Researcher: The target is the ascorbate-specific PTS system EIIA component from Spirochaetota.

Target sequence: MGFFEFLKSNGTIALDMEAADWKDAIRKGGSLLLQAGCCDGKYVEAMIDGCVRNGPYFVIGPGLAMPHARPENGVIKTGYALVTLKKGVEFGDGENDPVDVLVFMAAKDSASHTEEAMSQIAGFCDNLDWLMELRVAKDVKSVVDLLSRAEKQCAHF

Starting minibinder sequence: MTREELEKAIKRILKRLLRILREFKEKGKEDKFGEVVDLFRMFKNALPGSEVLDKLKKELDEIIS

Predicted complex (target, then binder):
Amino acid sequence: MGFFEFLKSNGTIALDMEAADWKDAIRKGGSLLLQAGCCDGKYVEAMIDGCVRNGPYFVIGPGLAMPHARPENGVIKTGYALVTLKKGVEFGDGENDPVDVLVFMAAKDSASHTEEAMSQIAGFCDNLDWLMELRVAKDVKSVVDLLSRAEKQCAHF
Amino acid sequence: MTREELEKAIKRILKRLLRILREFKEKGKEDKFGEVVDLFRMFKNALPGSEVLDKLKKELDEIIS
């Protein structure tokens, strides 16, 4: 199941979330993965620990982070969550901070299981118009419509 | 979105990850490679058959060798 389909099917989308800092953002946003049965609490803490150890390596573009950790750290099944923050948080990446869009990923299976999702994430996150639509969206229905349009444009490479 | 546009998007991400890995190597922090290399491989595998991305994979292999 790809990124767009997972979000639409499971409703792992939160808009205008308030977070005190980047750790709070990962805990609150990571709870969507928990509630969807994708991981346990160890995985949420592993995402934070990885950023502390390695720095903000999963800040992948301006305002964009993709929190993740290794599957052995509490992944139950492959899944995704999409979060926007009311106010961006600092991960410590001087080029891409503040971050206000987070794409959470729990990956259980082989690389082929995540290939479609990774291509969709890369394509979605590179499109400035789609990111603007996401950032100004006022309800989940608008985001679902956006994801459906993005899915059609990202189909088949 | 075209295959070329997706390739450019992934290239930007992979180049950033390589910069981080080179910094780790320069500072003697190779114990921090693991999670960054995993993310690199996930994005690299998102667009198989790309010569541009294959060159970046060779750079990764040189850093972590």

Modeller: All structures here are computed, and each change in binding reflects how a structure prediction model scores that variant's interface, with nothing measured.

Researcher: What happens with I13->L in the binder's first helix and L39->Y in its second?

Modeller: That design is far inferior to the start by the score. L13 still meets the target's I60, and Y39 keeps the leucine's partners, Y57, F58 and H68, but binder E35 loses contact with Y57. The bulkier tyrosine may crowd this patch, though either edit could be responsible.

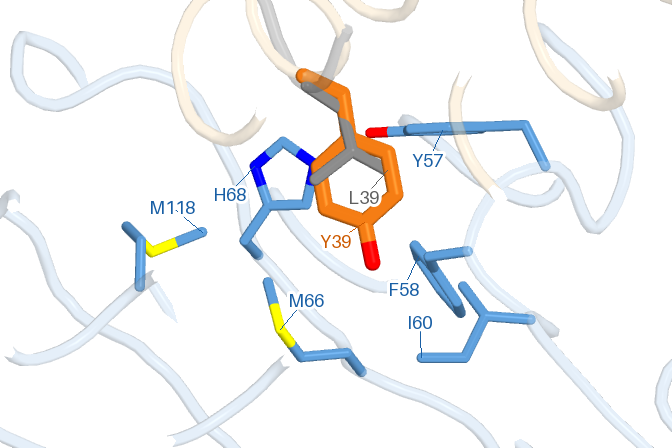
L39->Y beside target Y57, F58 and H68, with the old side chain gray, the new one orange and target residues blue. Each close-up shows one of several predicted models, with close polar atoms joined by dashes; the text follows the consensus of the predictions, so the two can differ.

Researcher: And A9->R, in the first helix?

Modeller: By the score, it is far inferior to the start. The alanine rests against the target's D126, and arginine adds a salt bridge there. However, binder L6 loses target S119, and binder M42 trades M105 for H113. The long side chain may shift how the binder sits, outweighing the new charge pair.

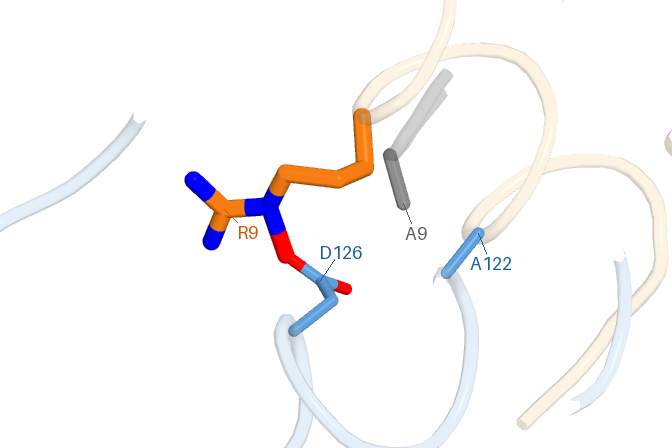
A9->R with target A122 and D126.

Researcher: What about R3->W with I20->L, both in the first helix?

Modeller: The pair also scores as far inferior. Position 3 only grazes target F157 either way, and position 20 stays against Y57. Elsewhere, contacts rearrange, and binder R16 loses its hydrogen bond to the backbone of target P56. That may contribute, but I can't separate the edits.

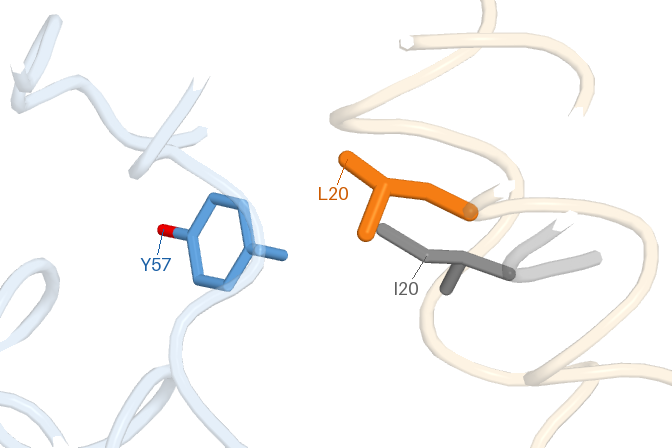
I20->L next to target Y57.

Researcher: How does K32->R fare, in the second helix?

Modeller: It is superior to the start by the score and becomes the current lead. Arginine keeps the lysine's hydrogen bond to the backbone of target R53 but gives up its contact with N54. Binder M1 also gains a backbone hydrogen bond with target Q153. Arginine may suit the backbone carbonyl better, although the local contacts don't show why.

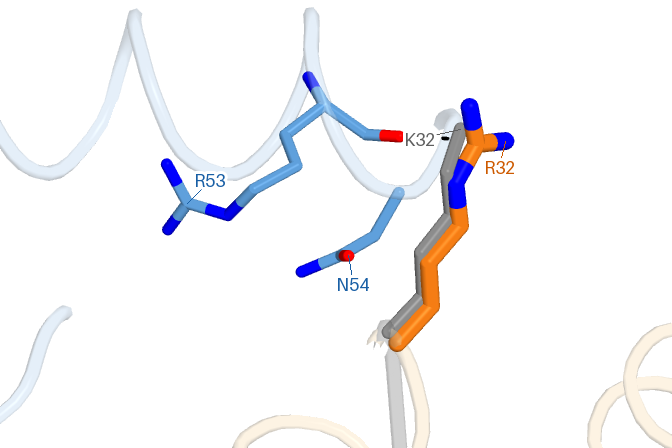
K32->R with target R53 and N54.

Researcher: Building on R32, what does L60->M in the third helix do?

Modeller: The score is essentially unchanged, so the current lead stays. Neither side chain makes lasting contact with the target, which probably explains the tolerance. Binder F43 picks up target I121, without evident benefit.

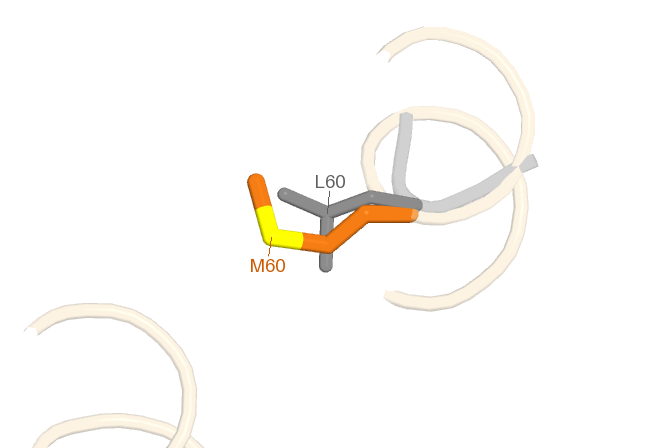
L60->M, with no target residue near enough to be drawn.

Researcher: And L39->S?

Modeller: This design is inferior to the current lead by the score. Leucine lies against target Y57, F58 and H68. Serine keeps Y57 and hydrogen bonds to H68, but loses F58. A small polar group probably covers these rings less well, so a medium-sized hydrophobic side chain seems the best fit.

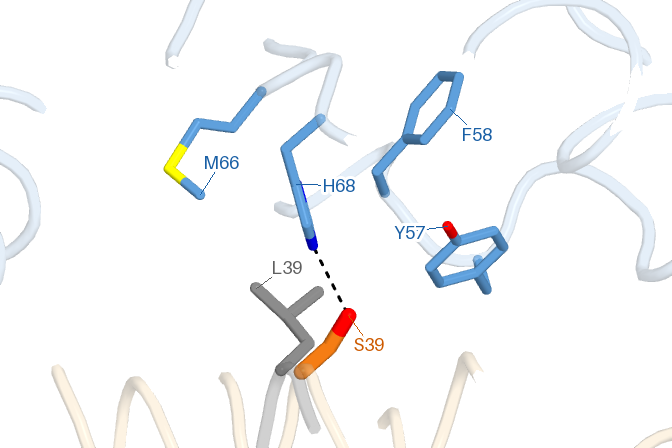
L39->S among target Y57, F58, M66 and H68.

Researcher: What comes of R19->E, in the first helix?

Modeller: The score marks it as inferior. Arginine forms a salt bridge with target E95, whereas glutamate holds no contact with the target. Reversing the charge removes an attraction and probably adds repulsion from this acidic loop.

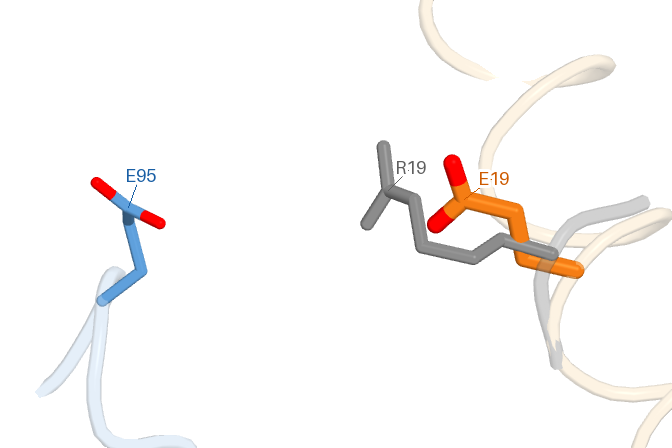
R19->E and target E95.

Researcher: In the same helix, how about R12->H with L17->V?

Modeller: That design is level with the current lead by the score and isn't carried forward. Histidine only brushes target D126, where arginine has a salt bridge, and valine loses the leucine's faint contact with Y57. Binder L39 also loses target F58 and H68, while M42 gains H68 and F43 gains I121. The bridge looks dispensable, unless those gains mask its loss.

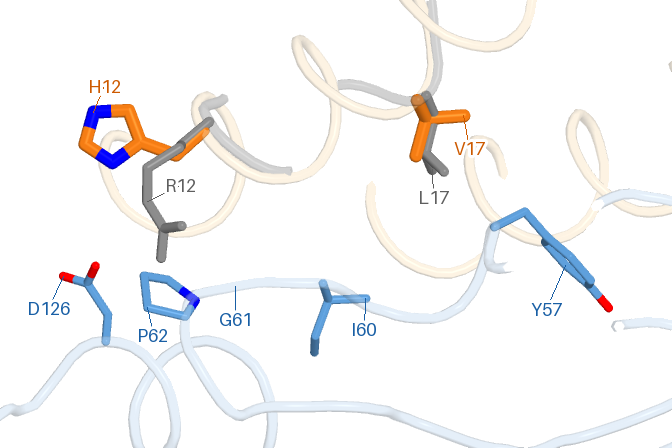
R12->H and L17->V with target Y57, I60 and D126.

Researcher: What does D38->E do in the second helix?

Modeller: It comes out inferior by the score. Aspartate makes a salt bridge with target R70, while glutamate touches R70 without forming one. The charge is the same, so the extra carbon probably misplaces the carboxylate. Binder I13 also loses target I60.

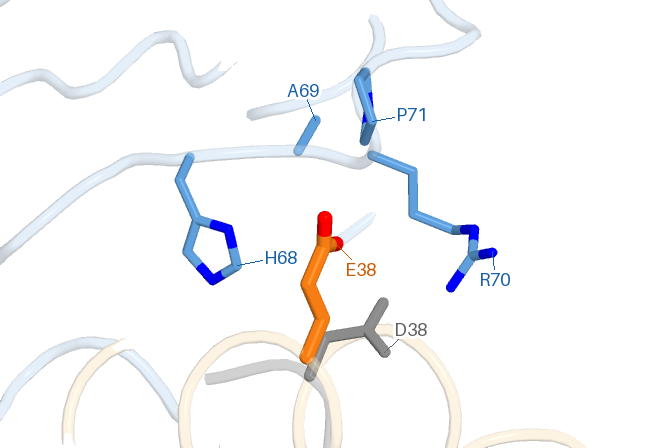
D38->E beside target H68 and R70.

Researcher: And R12->K together with E35->Q?

Modeller: The score hardly moves, and the current lead stands. Lysine preserves the salt bridge to target D126. In the second helix, glutamine drops the glutamate's bridge to target R53, keeps its contacts with N54, Y57 and R70, and adds a hydrogen bond to Y57. Position 35 apparently needn't be negative.

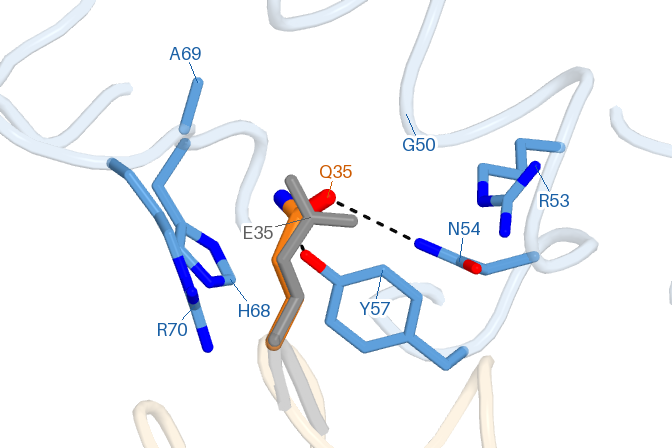
E35->Q among target R53, N54, Y57 and R70.

Researcher: How is F43->Y, in the second helix?

Modeller: Inferior to the current lead, by the score. Both rings contact target M66, M118 and A122, but tyrosine brings a hydroxyl to this nonpolar patch, where it probably lacks room or a partner. Farther away, the bridge from binder R19 to target E95 disappears.

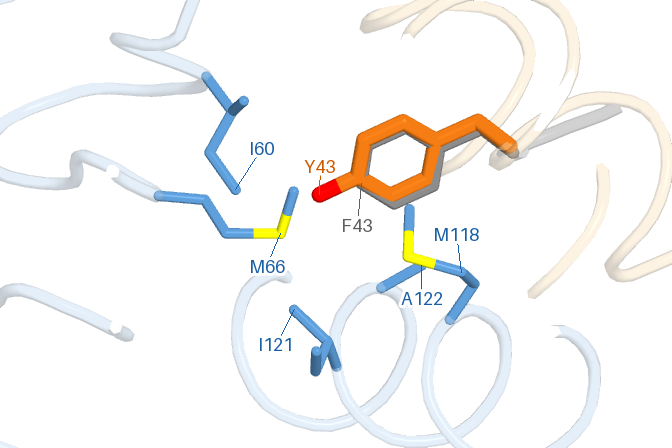
F43->Y with target M66, M118, I121 and A122.

Researcher: What about E35->P with P48->K, in the loop after the second helix?

Modeller: This design is superior by the score, and with R32 retained it becomes the current lead. Proline stays against target Y57 but gives up the glutamate's R53 bridge, N54 hydrogen bond and R70 contact. K48 forms a salt bridge with target E115, where P48 had no lasting partner. Proline may steady the early part of the helix, or the new bridge may help. This pair alone can't tell us which.

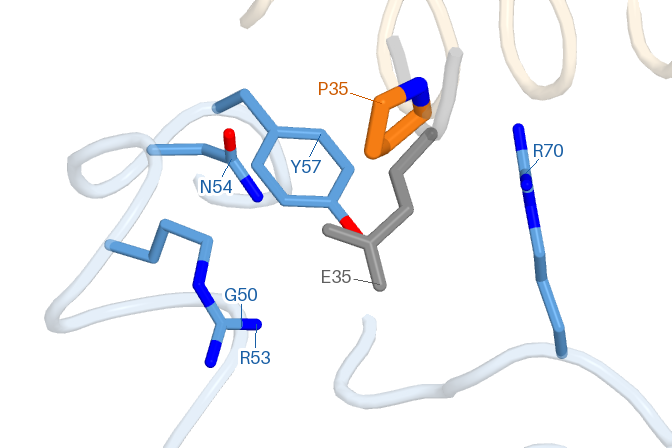
E35->P near target R53, N54, Y57 and R70.

Researcher: From there, what if F24->K in the first helix accompanies the reversal P35->E?

Modeller: The result is inferior by the score. K24 hydrogen bonds to target N54, which phenylalanine only skims, and E35 recovers its bonds to R53 and N54. Yet binder R32 loses its hydrogen bond to the R53 backbone, along with the N54 contact it has in the current lead. The new polar groups may displace it, though neither edit is isolated.

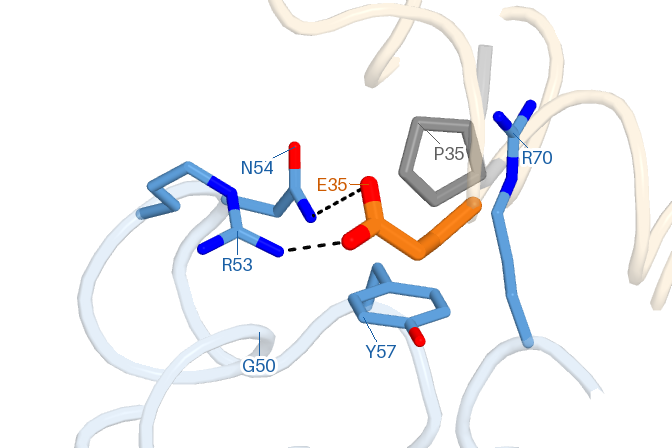
P35->E with target R53, N54 and Y57.

Researcher: And F24->Y with the other reversal, K48->P?

Modeller: The score puts it on a par with the current lead, which stays. Tyrosine gains a hydrogen bond to the backbone of target N54, while P48 forfeits the E115 bridge. Either the two effects cancel, or that bridge matters little and P35 accounts for more of the earlier gain.

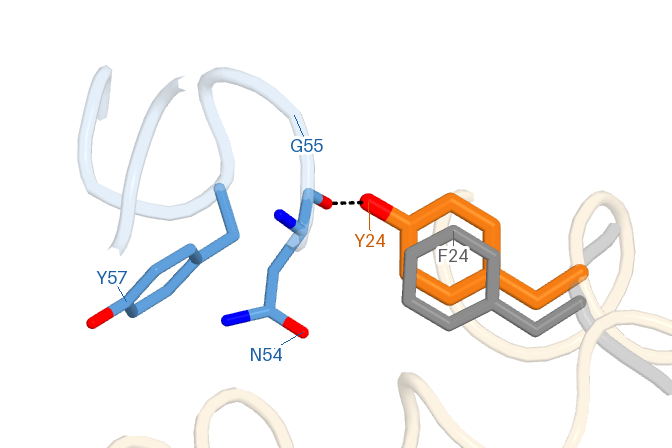
F24->Y beside target N54, G55 and Y57.

Researcher: What happens with M1->T at the binder's N-terminus and R32->Y?

Modeller: By the score, that design is inferior. Methionine lies against target G123 and F157, while the shorter threonine only brushes Q153 and F157. Y32 hydrogen bonds to target N54 through its own backbone, but the arginine's bond to the R53 backbone is gone. Either loss could explain the drop.

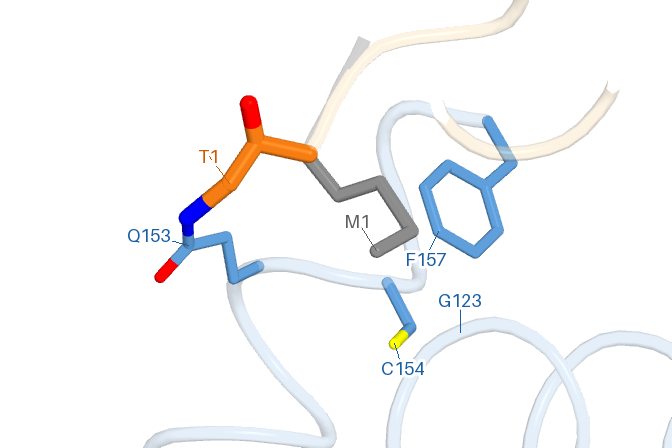
M1->T with target G123, Q153 and F157.

Researcher: And P35->S with F43->Y?

Modeller: It scores as inferior to the current lead. Serine still meets target Y57, as proline does. Y43 keeps target M66, M118 and A122 but loses I121, which F43 reaches in the current lead. F43->Y is already unfavorable alone in an earlier design, so this says little about serine.

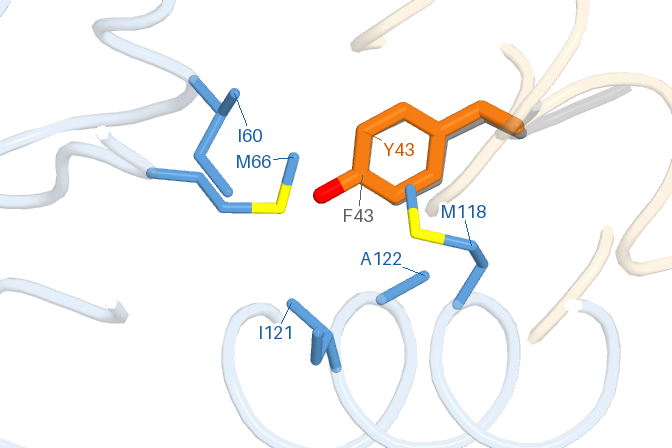
F43->Y among target I60, M66, M118, I121 and A122.

Researcher: Which design is best overall?

Modeller: The one carrying K32->R, E35->P and P48->K. It is superior to the start by the score, and its interface is predicted with confidence.

Its sequence is: MTREELEKAIKRILKRLLRILREFKEKGKEDRFGPVVDLFRMFKNALKGSEVLDKLKKELDEIIS

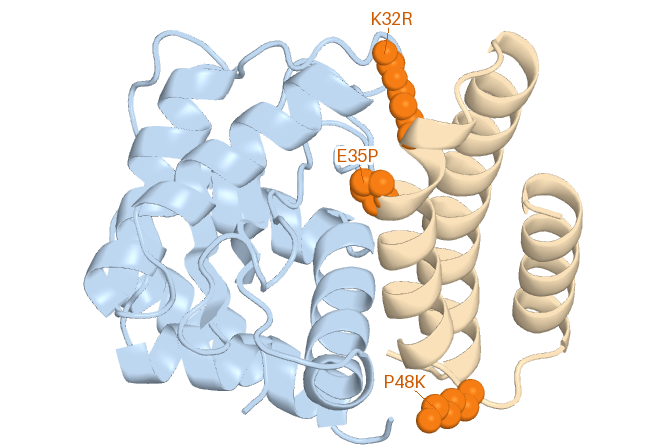
The final complex, with the target pale blue, the binder pale orange and side chains that differ from the start as orange spheres.

Researcher: What does this target want from a binder?

Modeller: The predictions favor closely fitted hydrophobic side chains in the center. Binder L39 covers target Y57, F58 and H68, and F43 covers M66, M118, I121 and A122. Binder I13 meets target I60, M42 and A46 meet M118, and I20, P35 and V36 gather at Y57.

Around that center, they favor arginine at binder 19 for target E95, aspartate at 38 for R70, and arginine at 32 for the R53 backbone. Binder R16 reaches target D93 and the backbone of P56 and V59, though it is never varied. Proline at 35 and lysine at 48 are favored as a pair, while positions 12 and 60 appear tolerant.

The predictions argue against arginine in place of the small A9, serine at 39, tyrosine at 43, a negative charge at 19 and a longer acid at 38. Tyrosine at 39 is suspect too, though it appears only alongside another edit. An added salt bridge or hydrogen bond is not enough to improve predicted binding, and seems to matter less than preserving the surrounding fit.